# Mutating a minibinder against a Sharonstreetvirus phage protein

The target was a phage protein from Sharonstreetvirus.

Target sequence: MPKLTRIYVKVTADEVMGIHTDNSGMQFSLGVVMAQVFEMEIGETPFLLAVHLATNGHKYVVTDVRSGCQWPDHIQQAHFHDEQGRKLGLVAAAKQYVDDYLTRAARNQAGPMKVAARIVSWPPIRDALVEAEVIEPDEIYPVIE

Starting binder: MSLEERILLFAYFQFGPESNLEIMLKSYKEEFGGSKEEVLKDASSDVAGFISSKDSEEEDYEDLFEEVKDFLKNSEEFRKLFS

Nothing was measured at the bench; all structures and outcomes here were computational predictions.

## 1. Phe10Met + Glu31Tyr

Binder Phe10 (helix 1) rested against target Pro72, while binder Glu31 (helix 2) formed a salt bridge with target Arg118. This variant's affinity was estimated to be far below that of the starting design, which remained the incumbent. No reliable binding mode emerged. Losing the charge pair may have hurt, but neither mutation was tested alone.

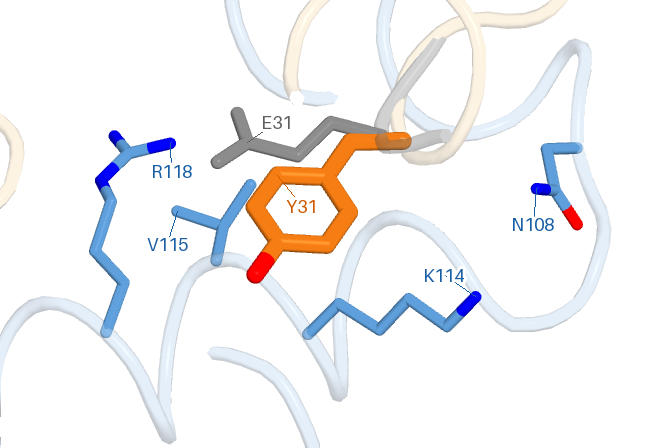
Glu31Tyr near target Lys114 and Arg118, with the old side chain gray, the new one orange and target residues blue. Only one of the repeated predictions is pictured each time, with dashes for its possible hydrogen bonds; a bond that most other predictions lack is treated as absent in the text.

## 2. Lys54Leu

Binder Lys54 (helix 3) only grazed target Lys10, Val11, Asn56 and Gln70. With leucine there, engagement was predicted to be severely impaired. The binder could not be placed with confidence. The light original contacts hardly explained this, although leucine may have suited the mostly polar surroundings poorly.

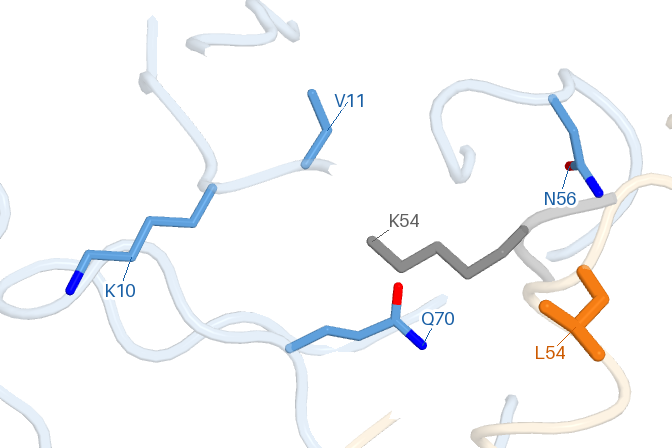
Lys54Leu laid onto the earlier design's pose, near target Lys10, Val11, Asn56 and Gln70.

## 3. Asp46Glu

Binder Asp46 (helix 3) touched target Pro72, hydrogen-bonded to Tyr101 and paired with Arg104, close to the like-charged Asp73. The prediction: a worse binder. Glutamate kept both polar bonds, but binder Asp42 stopped packing against target Arg104, among other shifts. The extra methylene may have disturbed a closely fitted network.

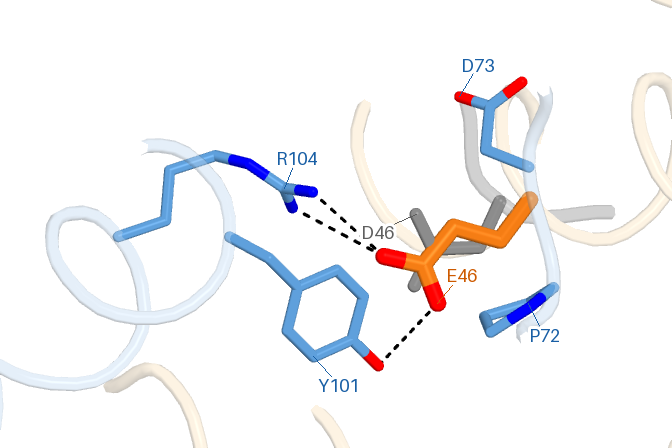
Asp46Glu among target Pro72, Asp73, Tyr101 and Arg104.

## 4. Glu38Tyr

Binder Glu38 (helix 3) lay against target Arg107. The variant's estimated affinity was close to the incumbent's, and it was not kept. Tyrosine leaned on the same arginine, suggesting that this contact did not require a negative charge.

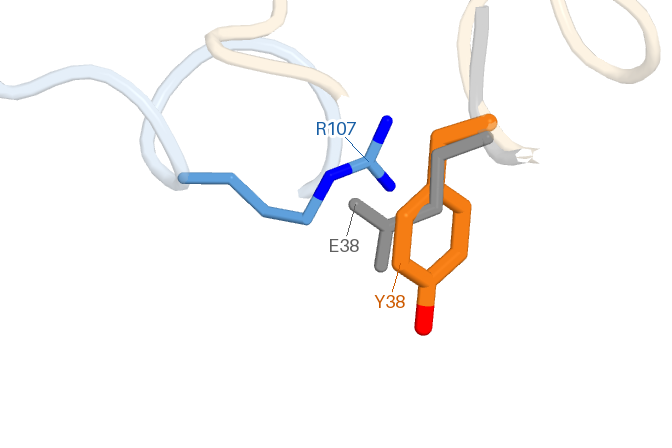
Glu38Tyr beside target Arg107.

## 5. Ser53Thr

Binder Ser53 (helix 3) touched target Lys59 and hydrogen-bonded to Gln70 and, through its backbone, Asn56. With threonine, engagement was expected to be enhanced, and this became the incumbent. Those contacts survived and target Val61 joined them, probably because threonine retains the hydroxyl while adding a methyl for nonpolar packing.

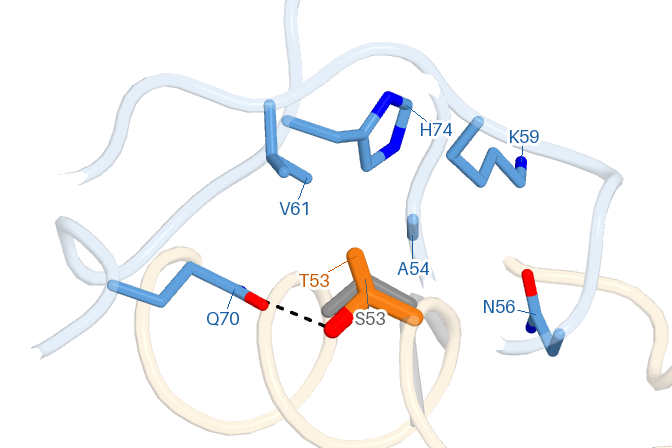
Ser53Thr among target Asn56, Lys59, Val61 and Gln70.

## 6. Phe32Leu + Asp42Asn

Binder Phe32 (helix 2) nestled against target Tyr101, Arg104 and Ala105, while binder Asp42 (helix 3) formed salt bridges with target Arg104 and Arg107. The computed result: a much worse binder, with no dependable placement. An aromatic ring and a negative charge had both left the same patch, and either loss could have been responsible.

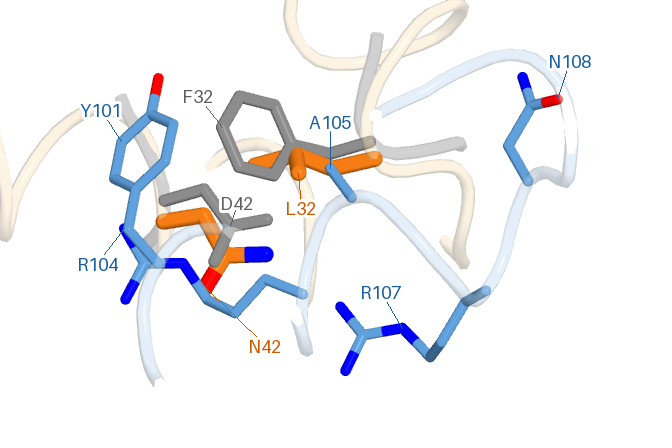
Phe32Leu + Asp42Asn near target Tyr101, Arg104, Ala105 and Arg107.

## 7. Thr53His

Binder Thr53 sat against target Lys59 and Val61 and bonded to Asn56 and Gln70. The histidine variant's affinity was estimated to fall far below the incumbent's. The complex became uncertain, plausibly because the ring was too bulky for a site that accommodated serine and threonine.

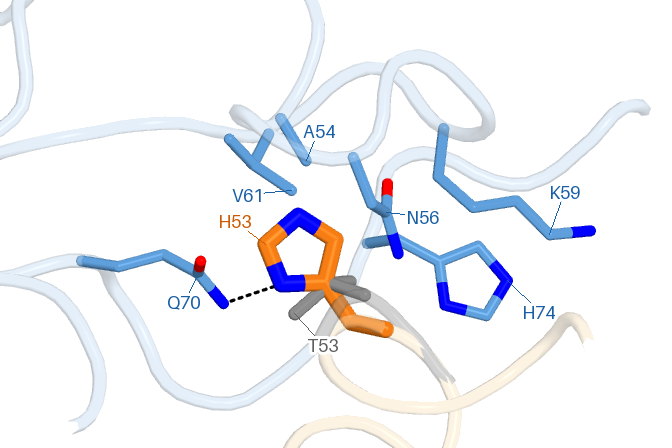
Thr53His among target Asn56, Lys59, Val61 and Gln70.

## 8. Gly49His

Binder Gly49 (helix 3) lightly brushed the target loop at Pro72, Asp73 and His74. With histidine, engagement was predicted to suffer greatly. No convincing arrangement was found. Having no side chain here may have let the helix approach the loop closely.

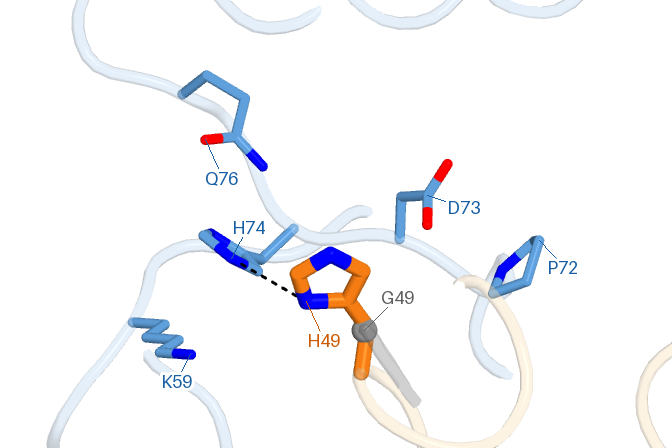
Gly49His facing target Pro72, Asp73 and His74.

## 9. Gly33Pro

Gly33, in a binder loop, made only glancing contact with target Arg107 and Asn108. The modelled outcome: a weaker binder. Proline did pack against target Asn108, but its restricted backbone may have fitted this turn less well than flexible glycine.

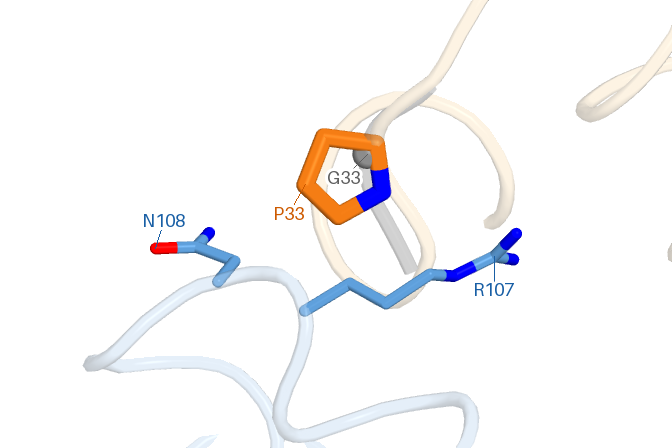
Gly33Pro beside target Arg107 and Asn108.

## 10. Gln14Arg

Binder Gln14 (helix 1) hydrogen-bonded to the target's Gln70 backbone, Arg118 and Trp122, and lay against Pro72 and Trp122. Estimated affinity was much lower than the incumbent's. Arginine retained only the Trp122 packing and brought positive charge near target Arg118, so lost bonds and repulsion probably both contributed.

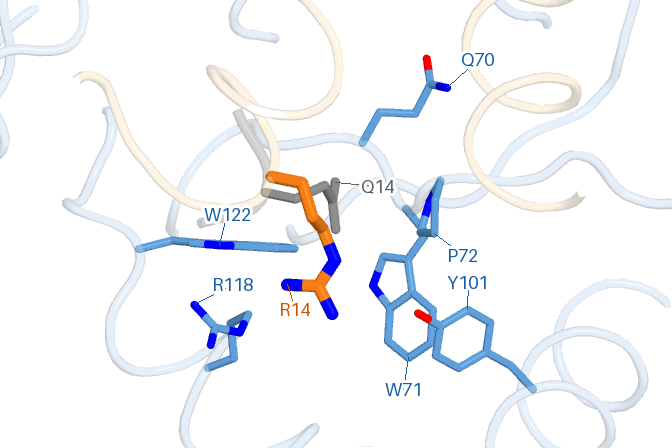
Gln14Arg among target Gln70, Pro72, Arg118 and Trp122.

## 11. Tyr12Glu + Phe32Tyr

Binder Tyr12 (helix 1) touched target Met26 and bonded to the Gln27 backbone, while binder Phe32 occupied the target patch of Tyr101, Arg104 and Ala105. With both mutations, engagement was expected to be badly impaired, and the binder had no trustworthy position. A charge beside methionine or a crowded hydroxyl could each have been the cause.

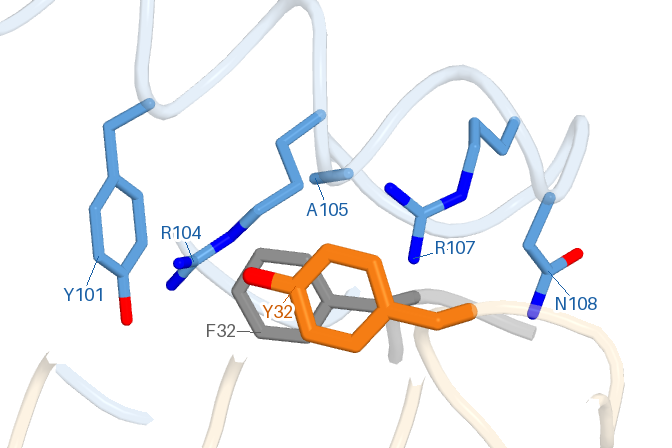
Phe32Tyr laid onto the earlier design's pose, near target Tyr101, Arg104 and Ala105.

## 12. Phe13Pro

Binder Phe13 (helix 1) contacted target Lys10, Thr12, Met26 and Phe28. The forecast: a poorer binder. Proline kept only Met26 of these, while gaining a backbone bond to target Trp122. Reduced packing or proline's tendency to distort helices may have outweighed that gain.

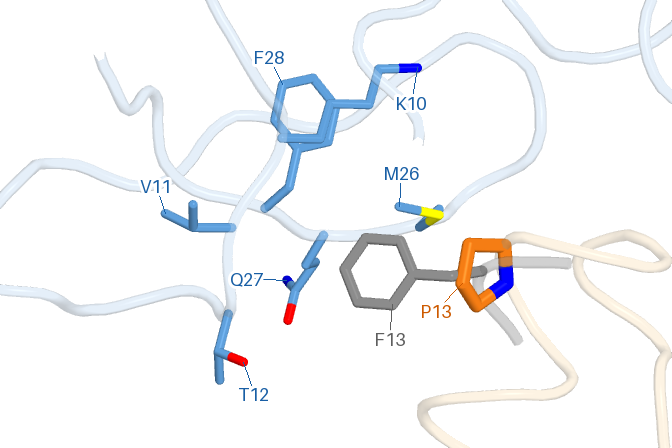
Phe13Pro near target Lys10, Thr12, Met26 and Phe28.

## 13. Phe50Trp

Binder Phe50 (helix 3) shared a backbone-to-backbone hydrogen bond with target Pro72. This variant's estimated affinity exceeded the incumbent's, so Trp50 was carried forward alongside Thr53. Tryptophan kept the bond and also packed against Pro72, whose ring likely benefited from the broader aromatic face.

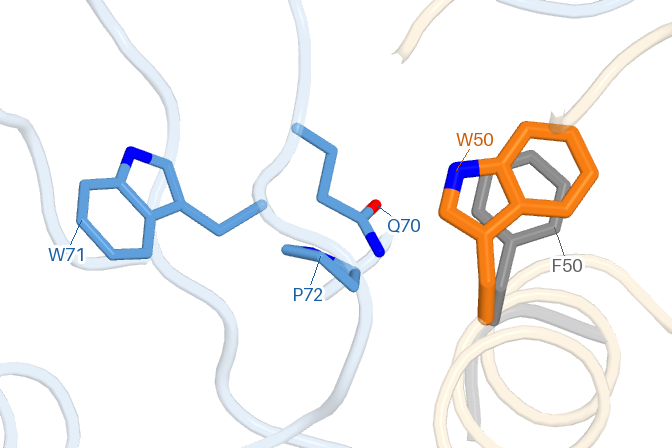
Phe50Trp beside target Gln70, Trp71 and Pro72.

## 14. Phe15Asp

Binder Phe15 (helix 1) leaned on target Arg118. With aspartate, engagement was predicted to weaken. The short acid only skimmed target Arg118 and Trp122, forming no salt bridge, and binder Trp50 lost its bond to target Pro72. A broad surface apparently served better here than an opposite charge.

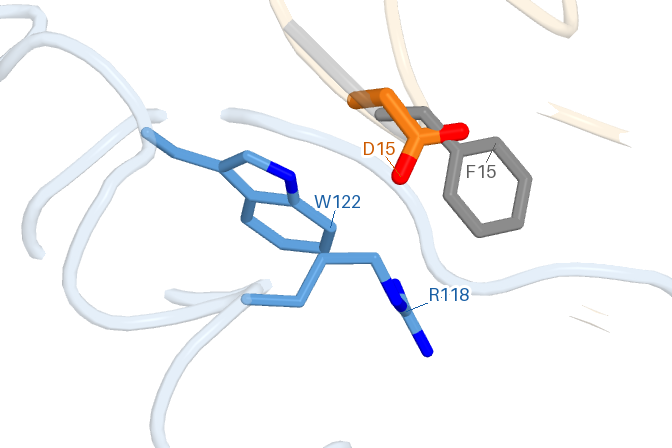
Phe15Asp near target Arg118 and Trp122.

## 15. Lys54Pro

In the incumbent, binder Lys54 hydrogen-bonded to target Gln70. The prediction: a worse binder. Proline made no lasting contact, binder Trp50 lost its bond to target Pro72, and binder Thr53 parted from target Val61. As with leucine, removing the polar side chain may have mattered, and proline may also have shifted the helix end.

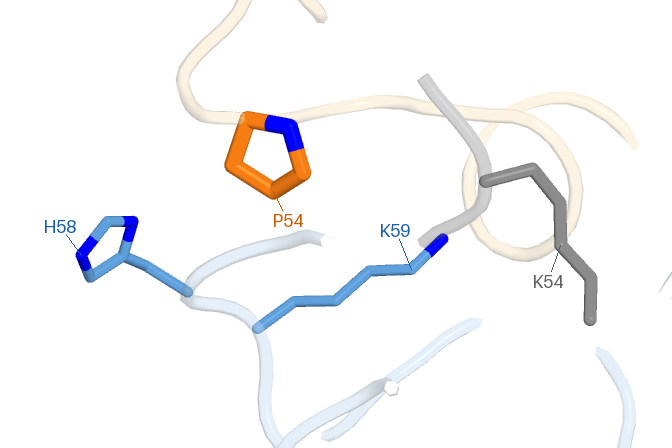
Lys54Pro near target His58 and Lys59, with the old binder laid onto the new pose.

## 16. Lys26Glu + Ser45Gln

Binder Lys26 (helix 2) had no consistent target contact, and binder Ser45 (helix 3) just reached target Asp73. Affinity was estimated to be higher than the incumbent's, and both mutations were kept.

Glu26 still lacked a steady contact, and Gln45 only grazed target Asp73 and Arg104. Elsewhere, binder Glu31 and Gly33 gained backbone bonds to target Asn108 and Arg107 respectively, and binder Glu38 gained a salt bridge to Arg107. The benefit therefore seemed indirect, and could not be assigned to either mutation.

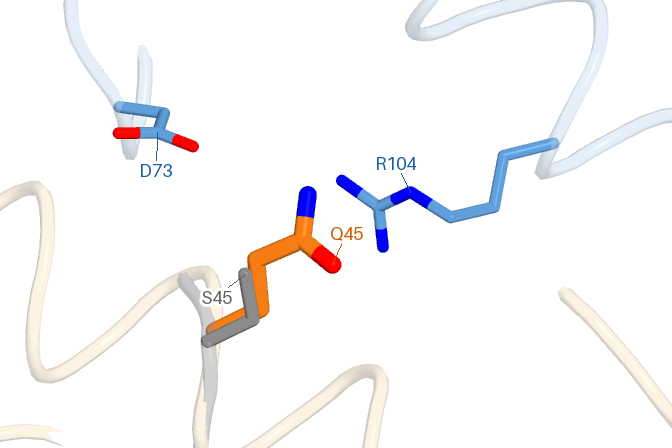
Ser45Gln near target Asp73 and Arg104.

## 17. Tyr12Lys + Phe13Met

Binder Tyr12 touched target Met26, and binder Phe13 touched target Lys10, Thr12 and Phe28. With this pair, engagement was expected to be preserved, and the incumbent stayed. Both new residues lay against Met26, and binder Glu30 gained a salt bridge with target Lys114. Long flexible chains apparently could stand in for these rings.

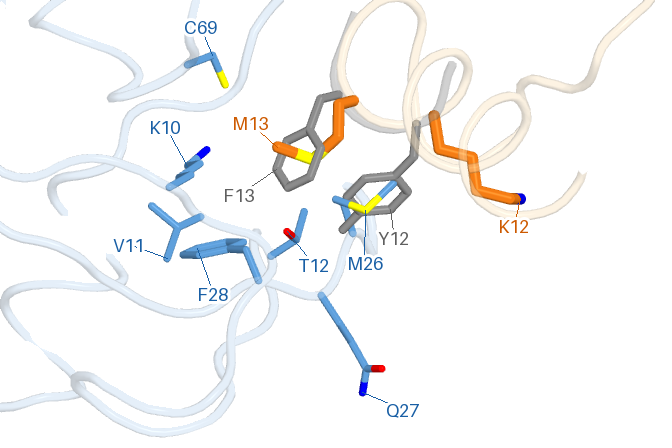
Tyr12Lys + Phe13Met near target Lys10, Thr12, Met26 and Phe28.

## 18. Glu30Thr + Thr53Gln

Binder Glu30 (helix 2) bonded through its backbone to target Asn108 and Lys114. Binder Thr53 contacted target Lys59, Val61 and His74 and bonded to Asn56 and Gln70. The computed verdict: a far weaker binder.

Both positions kept their backbone bonds, but Gln53 made no bond to Gln70, and binder Lys54 lost a salt bridge with target Glu15. Crowding at position 53 would fit the histidine result, though Glu30Thr may have contributed.

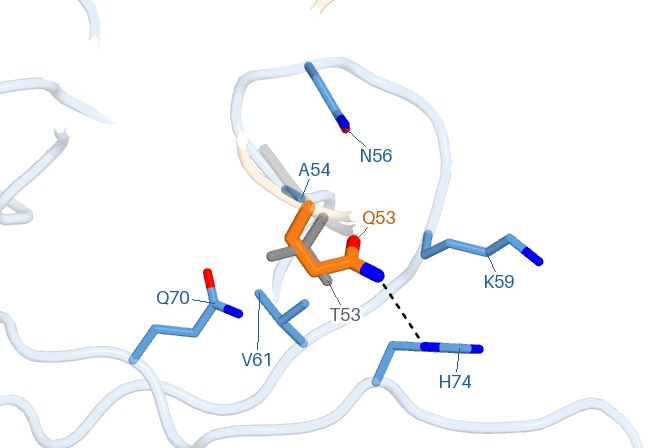
Thr53Gln among target Ala54, Lys59, Val61, Gln70 and His74.

## 19. Asp55Ser

Asp55, in a binder loop, made a backbone bond to target Asn56 and sat near the like-charged target Asp14. Estimated affinity was about level with that of the incumbent, which was retained. Serine kept the bond, and the nearby repulsion had apparently cost little.

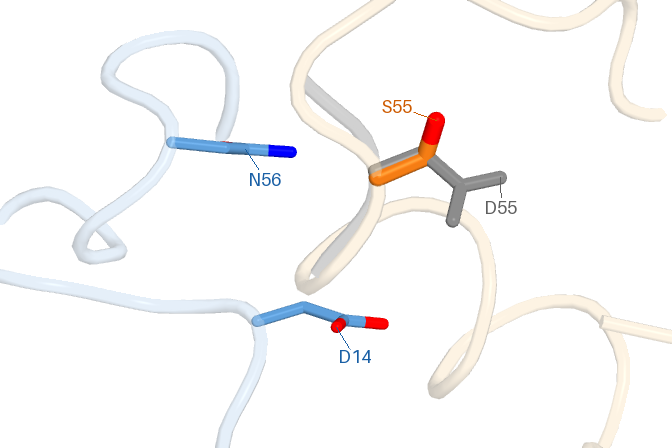
Asp55Ser beside target Asp14 and Asn56.

## What this target wanted from a binder

The best design carried Lys26Glu + Ser45Gln + Phe50Trp + Ser53Thr and was predicted to bind far better than the start.

Final binder: MSLEERILLFAYFQFGPESNLEIMLESYKEEFGGSKEEVLKDASQDVAGWISTKDSEEEDYEDLFEEVKDFLKNSEEFRKLFS

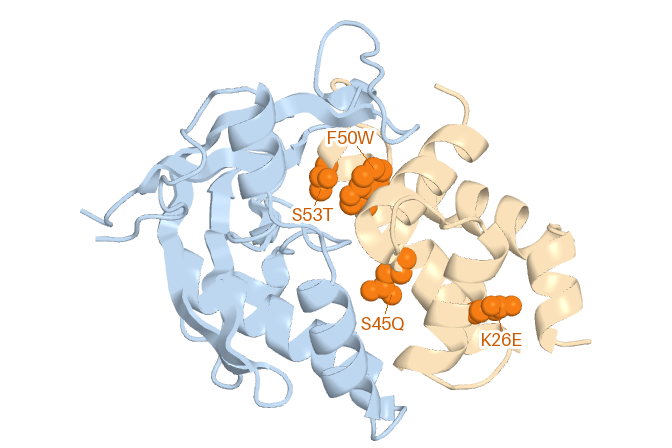
The final complex, with the target pale blue, the binder pale orange and side chains differing from the start as orange spheres.

Around target Gln70 and Pro72, the predictions favored a neutral hydrogen-bonding amide at binder position 14, glycine at 49, a broad aromatic at 50, a small hydroxyl-bearing threonine at 53 and lysine at 54.

Facing target Arg104, Arg107 and Arg118, they favored rings and acids: binder Phe15 and the short Asp46, and probably Glu31, Phe32 and Asp42, which were changed only in double mutants. Binder Glu26 and Gln45 were favored as a pair, while positions 38 and 55, and 12 and 13 together, showed some latitude.

The predictions argued against bulk at binder positions 49 and 53, arginine at 14, aspartate at 15, leucine at 54, and proline at 13, 33 or 54. Even residues that scarcely touched the target were often costly to replace.